# Side-chain replacements in a minibinder against a HicB antitoxin

The target was a HicB family antitoxin from a Paenibacillaceae toxin-antitoxin system.

Target sequence: MNEPIKDLEYYMNLPYTTSIQKVENDAAPYFFAKIEELPGCHTDGRTQIEALQELEEIKRDYLEIKLEAGVEIPEPNDLPSGKLLLRLPKSLHKQILQDAQKESTSVNQLIVYRLARQTGYEEAVHNAD

Starting binder: MSIRRMYVRVYVRYRLAKENGETLREALKPDAYEALLRAIKEARESEPGSRRFRVVEENWEPEFIEELREVIEEA

The predicted pose of the binder on its target:
């Protein structure tokens, strides 16, 4: 079975994050609008509505060119891999090894637990692998 | 096509060119180059001076604007 084709309509309907901000200089103010996940996908206008309406056309142009070129297009729900490399002071590394042994857990699980607890991550027992 | 839409189209190609070790000039097809020049002429004639181009320059990375300026000056 072939996988679904990710064409222009597919990307146009994804829940990208649109942001808009008023830029006030000593001259006439304007509104700047962008798609957060698509670098360079932005525009401006004299009103919020003008900027957002033009942004829709800008987004279409942006996506058409990337699709034509066959390059990967960021999606708003992409999650990172969950893997990273930590560099630790040697003494902290030793302490974490000792703590993991005392708590009968792996070093990886201990680090994930402590990071989740400190940051307030609601799924603190979620597997990190 | 508006100058803002033209700039985003050129910018996507600029980023692809950088990934391939090419300059923007090398990556622009002749029809895209001519369309860019036409859009710039129209923008200059309709609103000569600073606001349109100043807002564009403020909102794009300086390296892109520098390469774009070099391409435009060959016209």
């Amino acid at each position: 079975m072939n996988e679904p084709i990710k064409d222009l309509e597919y990307y146009m309907n994804l829940p990208y994050t649109t942001s808009i901000q008023k830029v006030e200089n000593d001259a006439a103010p304007y509104f700047f609008a962008k798609i957060e996940e698509l670098p360079g996908c932005h525009t401006d206008g004299r009103t919020q509505i003008e900027a957002l309406q033009e942004l829709e056309e800008i987004k279409r142009d942006y996506l058409e060119i990337k699709l034509e070129a066959g390059v990967e297009i960021p999606e708003p729900n992409d999650l990172p891999s969950g893997k990273l490399l930590l560099r630790l002071p040697k003494s902290l590394h030793k302490q974490i090894l000792q703590d993991a042994q005392k708590e009968s857990t792996s070093v990886n699980q201990l680090i994930v637990y402590r990071l989740a607890r400190q940051t307030g991550y609601e799924e603190a027992v979620h597997n990190a692998d | 096509m508006s100058i803002r839409r033209m700039y985003v189209r050129v910018y996507v190609r600029y980023r692809l060119a950088k990934e391939n070790g090419e300059t923007l000039r090398e990556a622009l097809k002749p029809d895209a180059y001519e369309a860019l020049l036409r859009a710039i002429k129209e923008a200059r004639e309709s609103e000569p001076g600073s606001r349109r181009f100043r807002v564009v320059e403020e909102n794009w990375e300086p390296e892109f604007i520098e390469e774009l300026r070099e391409v435009i000056e060959e016209a």

All structures and binding outcomes described here were computed, not measured.

## The first helix and positions away from the interface

The first candidate changed the binder's first helix, R to D at position 4 and V to A at position 8, and was predicted to destabilize the complex. R4 had formed a salt bridge with target D44, whereas D4 put like charges together, despite making new hydrogen bonds. V8 had packed against target I58 and Y62, but alanine only grazed G40 and I58. Either loss could have mattered, and the starting design remained the parent.

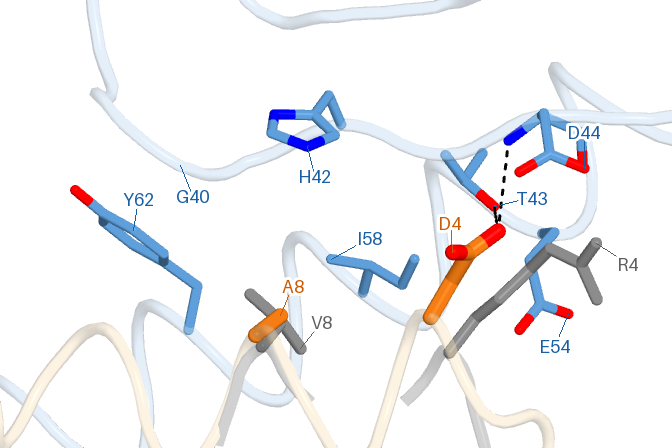
R to D at position 4 and V to A at position 8 near target D44, I58 and Y62, with old side chains gray, new ones orange and target residues blue. Dashes in these pictures mark polar contacts in a single prediction; some don't hold up in repeat predictions, and the text doesn't count them.

N to K at position 20 and G to D at position 49, when placed in the parent, shifted predicted binding favorably. Neither position touched the target consistently before or after, so the contacts did not explain the gain. This candidate became the parent.

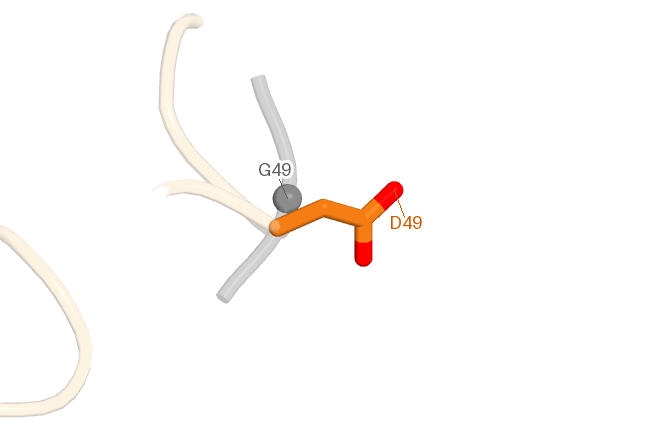
G to D at position 49, with no target residue close enough to draw.

V to T at position 12 with E to M at position 57 made the binder far inferior to the parent in predicted binding. V12 had rested against target Y62, I65 and K66, and threonine lost Y62. Binder position 57 had no stable contact in either form, and a new salt bridge from binder R9 to target E64 evidently did not compensate.

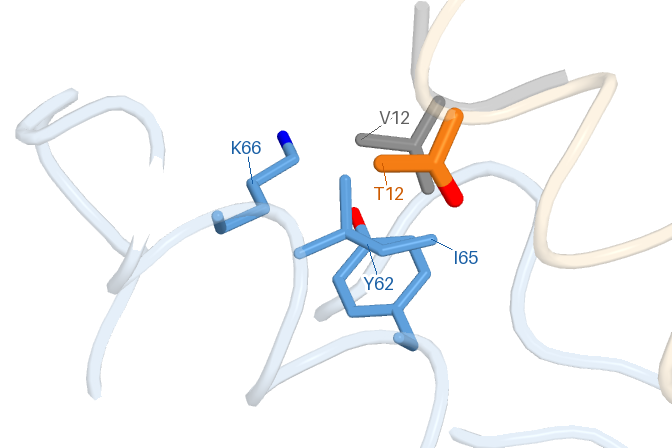
V to T at position 12 beside target Y62, I65 and K66.

Introducing R to Y at position 4, V to F at position 8, R to F at position 15 and N to E at position 59 sharply decreased predicted affinity. Y4 gave up the salt bridge to target D44, E59 lost a backbone hydrogen bond to target H42, and position 15 stayed out of contact. F8 reached more of the target, but binder Y11 lost target G40, and binder V12 lost target Y62 and K66. The bulky rings may have kept the helix from seating closely.

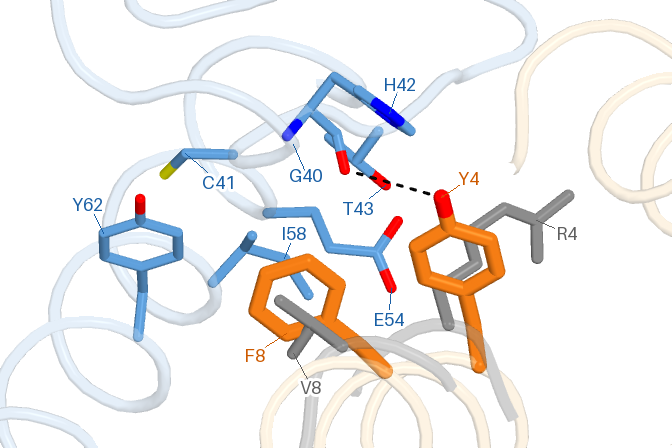
V to F at position 8 and R to Y at position 4 near target G40, H42, I58 and Y62.

The candidate with V to T at position 12 and W to Y at position 60 destabilized the modelled complex. T12 again lacked the contact with target Y62. In the loop after the binder's fourth helix, W60 had lain against target G40 and H42, while Y60 kept only H42.

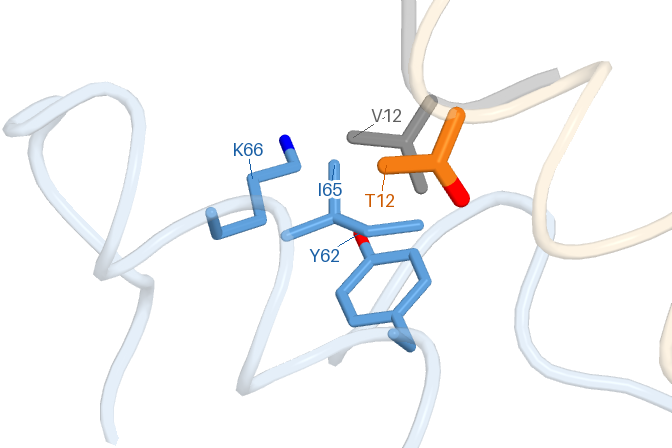
V to T at position 12, from the pairing with Y60, near target Y62, I65 and K66.

Placed in the parent alone, V to T at position 12 shifted computed binding unfavorably. Contact with target Y62 disappeared once more, although hydrogen bonds formed elsewhere. Threonine is shaped like valine but has a hydroxyl in place of a methyl group, so this site probably preferred a nonpolar surface. That cost could account for at least part of the losses in the earlier T12 candidates.

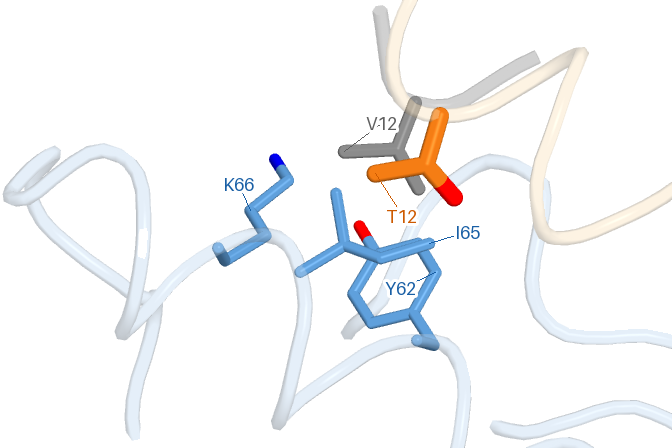
The single replacement of V to T at position 12, facing target Y62, I65 and K66.

## The loop facing target F32 and H42

With N to G at position 59 and P to E at position 62, the binder was expected to bind far less well than the parent. N59 had packed on target F32 and made a backbone hydrogen bond to H42, but glycine merely brushed H42. Binder position 62 stayed clear of the target. Adding a glycine and removing a proline may both have loosened this region.

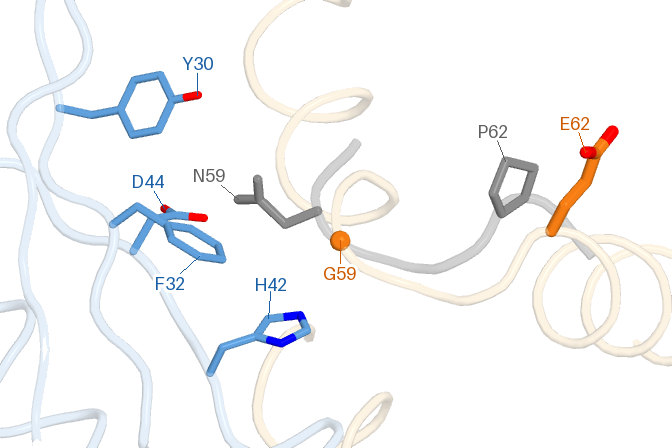
N to G at position 59 and P to E at position 62, with target Y30, F32, H42 and D44.

Introducing R to L at position 51 and N to L at position 59 greatly lowered predicted affinity. L51 lost arginine's faint contact with target D26. L59 packed against target F32 and H42, but without the backbone hydrogen bond. The binder also moved on the target, and its V8 left target Y62. Nonpolar packing seemed unable to hold the original arrangement.

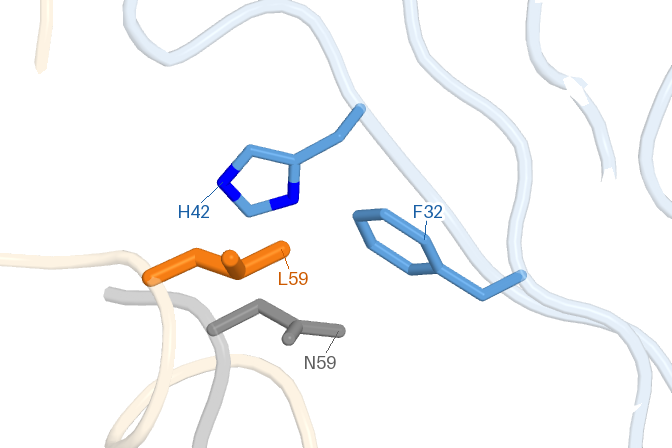
N to L at position 59 near target F32 and H42, with the old binder overlaid on the new pose.

## Around target D61, K66 and D44

The candidate carrying R to S at position 5 and R to Q at position 9 strongly destabilized the predicted complex. Both arginines had formed salt bridges with target D61, while also packing along the target's helix. S5 kept only a hydrogen bond to D61, and Q9 only a contact with target I65. This acidic patch likely favored long, positively charged partners.

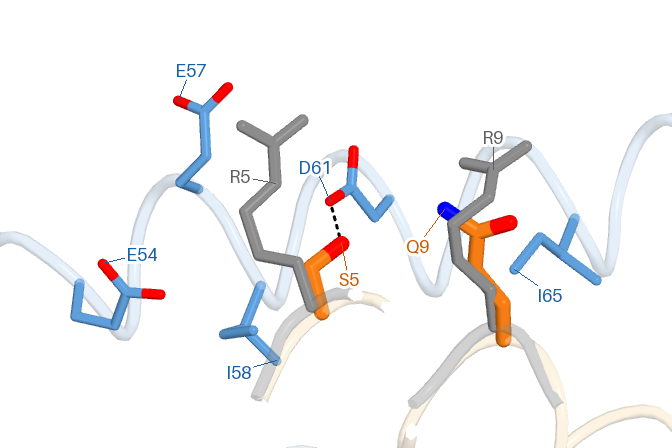
R to S at position 5 and R to Q at position 9 opposite target E57, I58, D61 and I65.

R to Q at position 15 left predicted binding about where it was. Arginine had made no lasting contact, while glutamine hydrogen bonded to target K66 and the backbone of P39. Such bonds may gain little when they only replace bonds to water. The parent was kept.

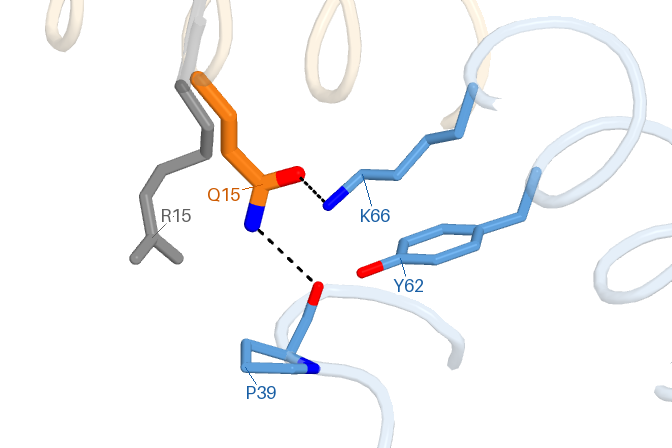
R to Q at position 15 near target P39, Y62 and K66.

V to I at position 56 put the binder roughly on par with the parent in computed binding. Both side chains, on the fourth helix, only skimmed target D44, so the extra carbon apparently found nothing to fill. It was not carried forward.

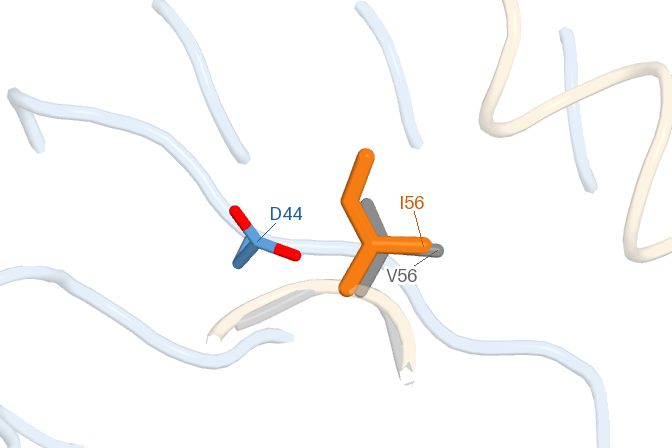
V to I at position 56 beside target D44.

## Both helices along the target surface

Introducing L to A at position 16 and V to M at position 55 greatly decreased expected affinity. L16 had packed against target V71 and V55 against target Y30, and both contacts became marginal. Alanine was probably too short, and flexible methionine may have fitted less snugly than valine, but their effects could not be separated.

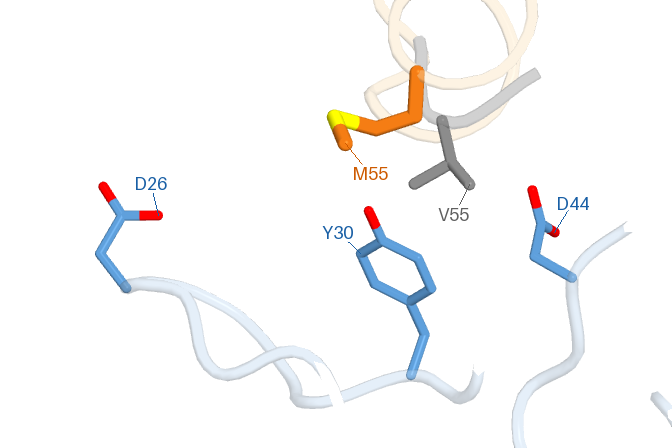
V to M at position 55 near target D26, Y30 and D44.

The next candidate combined R to Q at position 4, L to I at position 16, S to G at position 46 and F to M at position 53, and was predicted to stabilize the complex. Q4 lost the salt bridge to target D44 and touched the target only lightly. I16 preserved the packing on target V71, and binder positions 46 and 53 remained out of contact. Binder R52 no longer sat near the like-charged target R46, though that had also happened in candidates that did not improve. No single replacement could be credited, and all four entered the new parent.

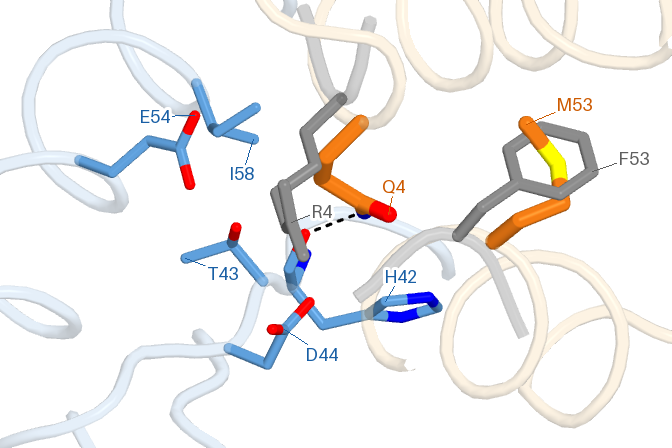
R to Q at position 4 and F to M at position 53 near target T43, D44, E54 and I58.

R to F at position 5, V to L at position 12, and R to K at positions 52 and 54 shifted predicted binding very unfavorably. F5 packed broadly but could not form a salt bridge with target D61. L12 kept valine's contacts, although binder R13 lost target I65, and binder position 54 touched nothing consistently. In this parent, R52 had bridged target D44 and E54 and hydrogen bonded to T43 and the D44 backbone. Lysine kept only the D44 salt bridge, suggesting that arginine's branched tip mattered beyond its charge.

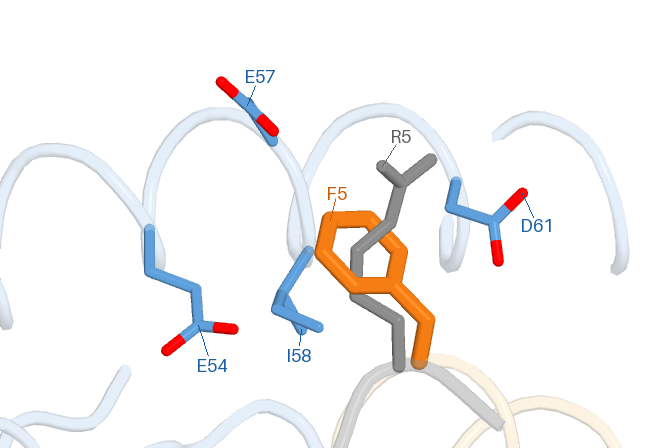
R to F at position 5 against target E54, E57, I58 and D61.

V to A at position 8 with N to G at position 59 made the binder inferior to the parent in modelled binding. A8 kept target I58 but lost Y62. G59 retained the backbone hydrogen bond to target H42 this time but lost F32, so reduced packing was a plausible cause.

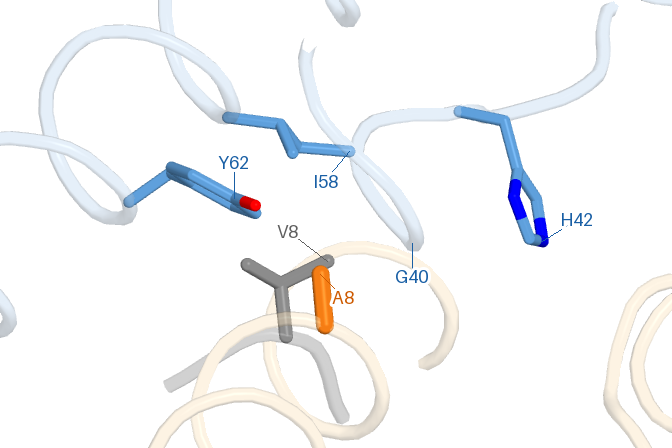
V to A at position 8 near target I58 and Y62.

## The edge formed by target P39 and G40

Introducing W to Y at position 60 alone increased predicted affinity. Tyrosine kept tryptophan's packing on target G40 and H42 and added a hydrogen bond to the G40 backbone. Binder R51, R52 and R54 also gained contacts with target Y30, D44 and D26, respectively. The earlier Y60 candidate, which carried T12 and came from a different parent, had lacked that hydrogen bond, so the benefit may depend on context. This candidate became the parent.

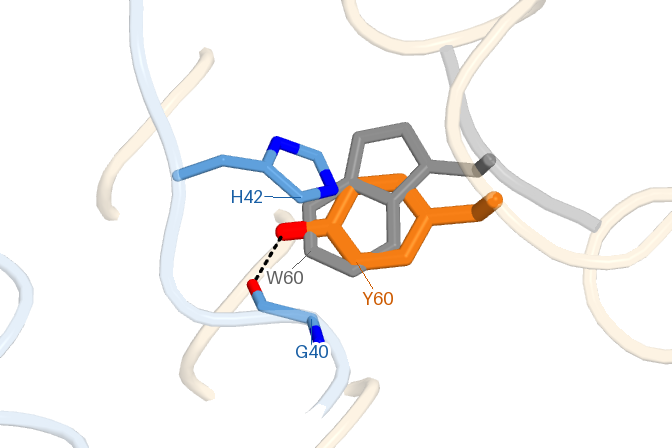
W to Y at position 60 beside target G40 and H42.

R to D at position 15 left the stability of the predicted complex essentially unchanged. Arginine's packing on target P39 was exchanged for a salt bridge with target K66. As with glutamine, a new polar contact brought no clear gain, and the parent stayed.

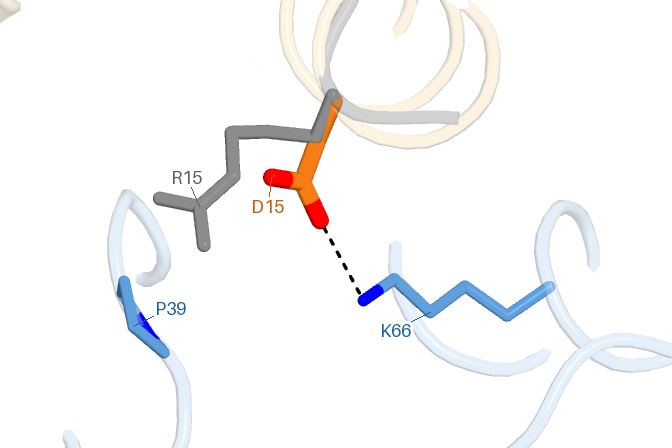
R to D at position 15 near target P39 and K66.

## What the predictions favor

The best design carried Q4, I16, K20, G46, D49, M53 and Y60. Its interface was modelled with confidence, and it was predicted to bind far better than the starting design.

Final binder: MSIQRMYVRVYVRYRIAKEKGETLREALKPDAYEALLRAIKEAREGEPDSRRMRVVEENYEPEFIEELREVIEEA

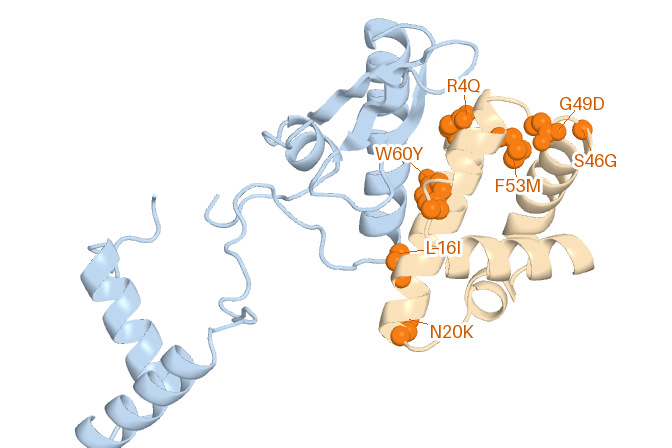
The final complex, with the target pale blue, the binder pale orange and side chains that differ from the start as orange spheres.

Along the binder's first helix, the predictions favored arginines at positions 5 and 9 facing target D61, with nonpolar side chains at 8, 12 and 16 covering target I58, Y62, I65 and V71. Valine suited positions 8 and 12, and leucine or isoleucine suited 16. On the fourth helix and its loop, they favored R52 against target D44 and E54, V55 on target Y30, N59 at target F32 and H42, and Y60 reaching the target G40 backbone. Only the preferences at 12 and 60 were tested singly, so the rest are less certain.

Positions 15 and 56 tolerated the replacements tried, and position 4 could do without its positive charge. The predictions argued against a polar residue at 12 and, more tentatively, against an acid at 4, alanine at 8 or 16, bulky rings at 4 and 8, and giving up N59 or the arginines at 5, 9 and 52.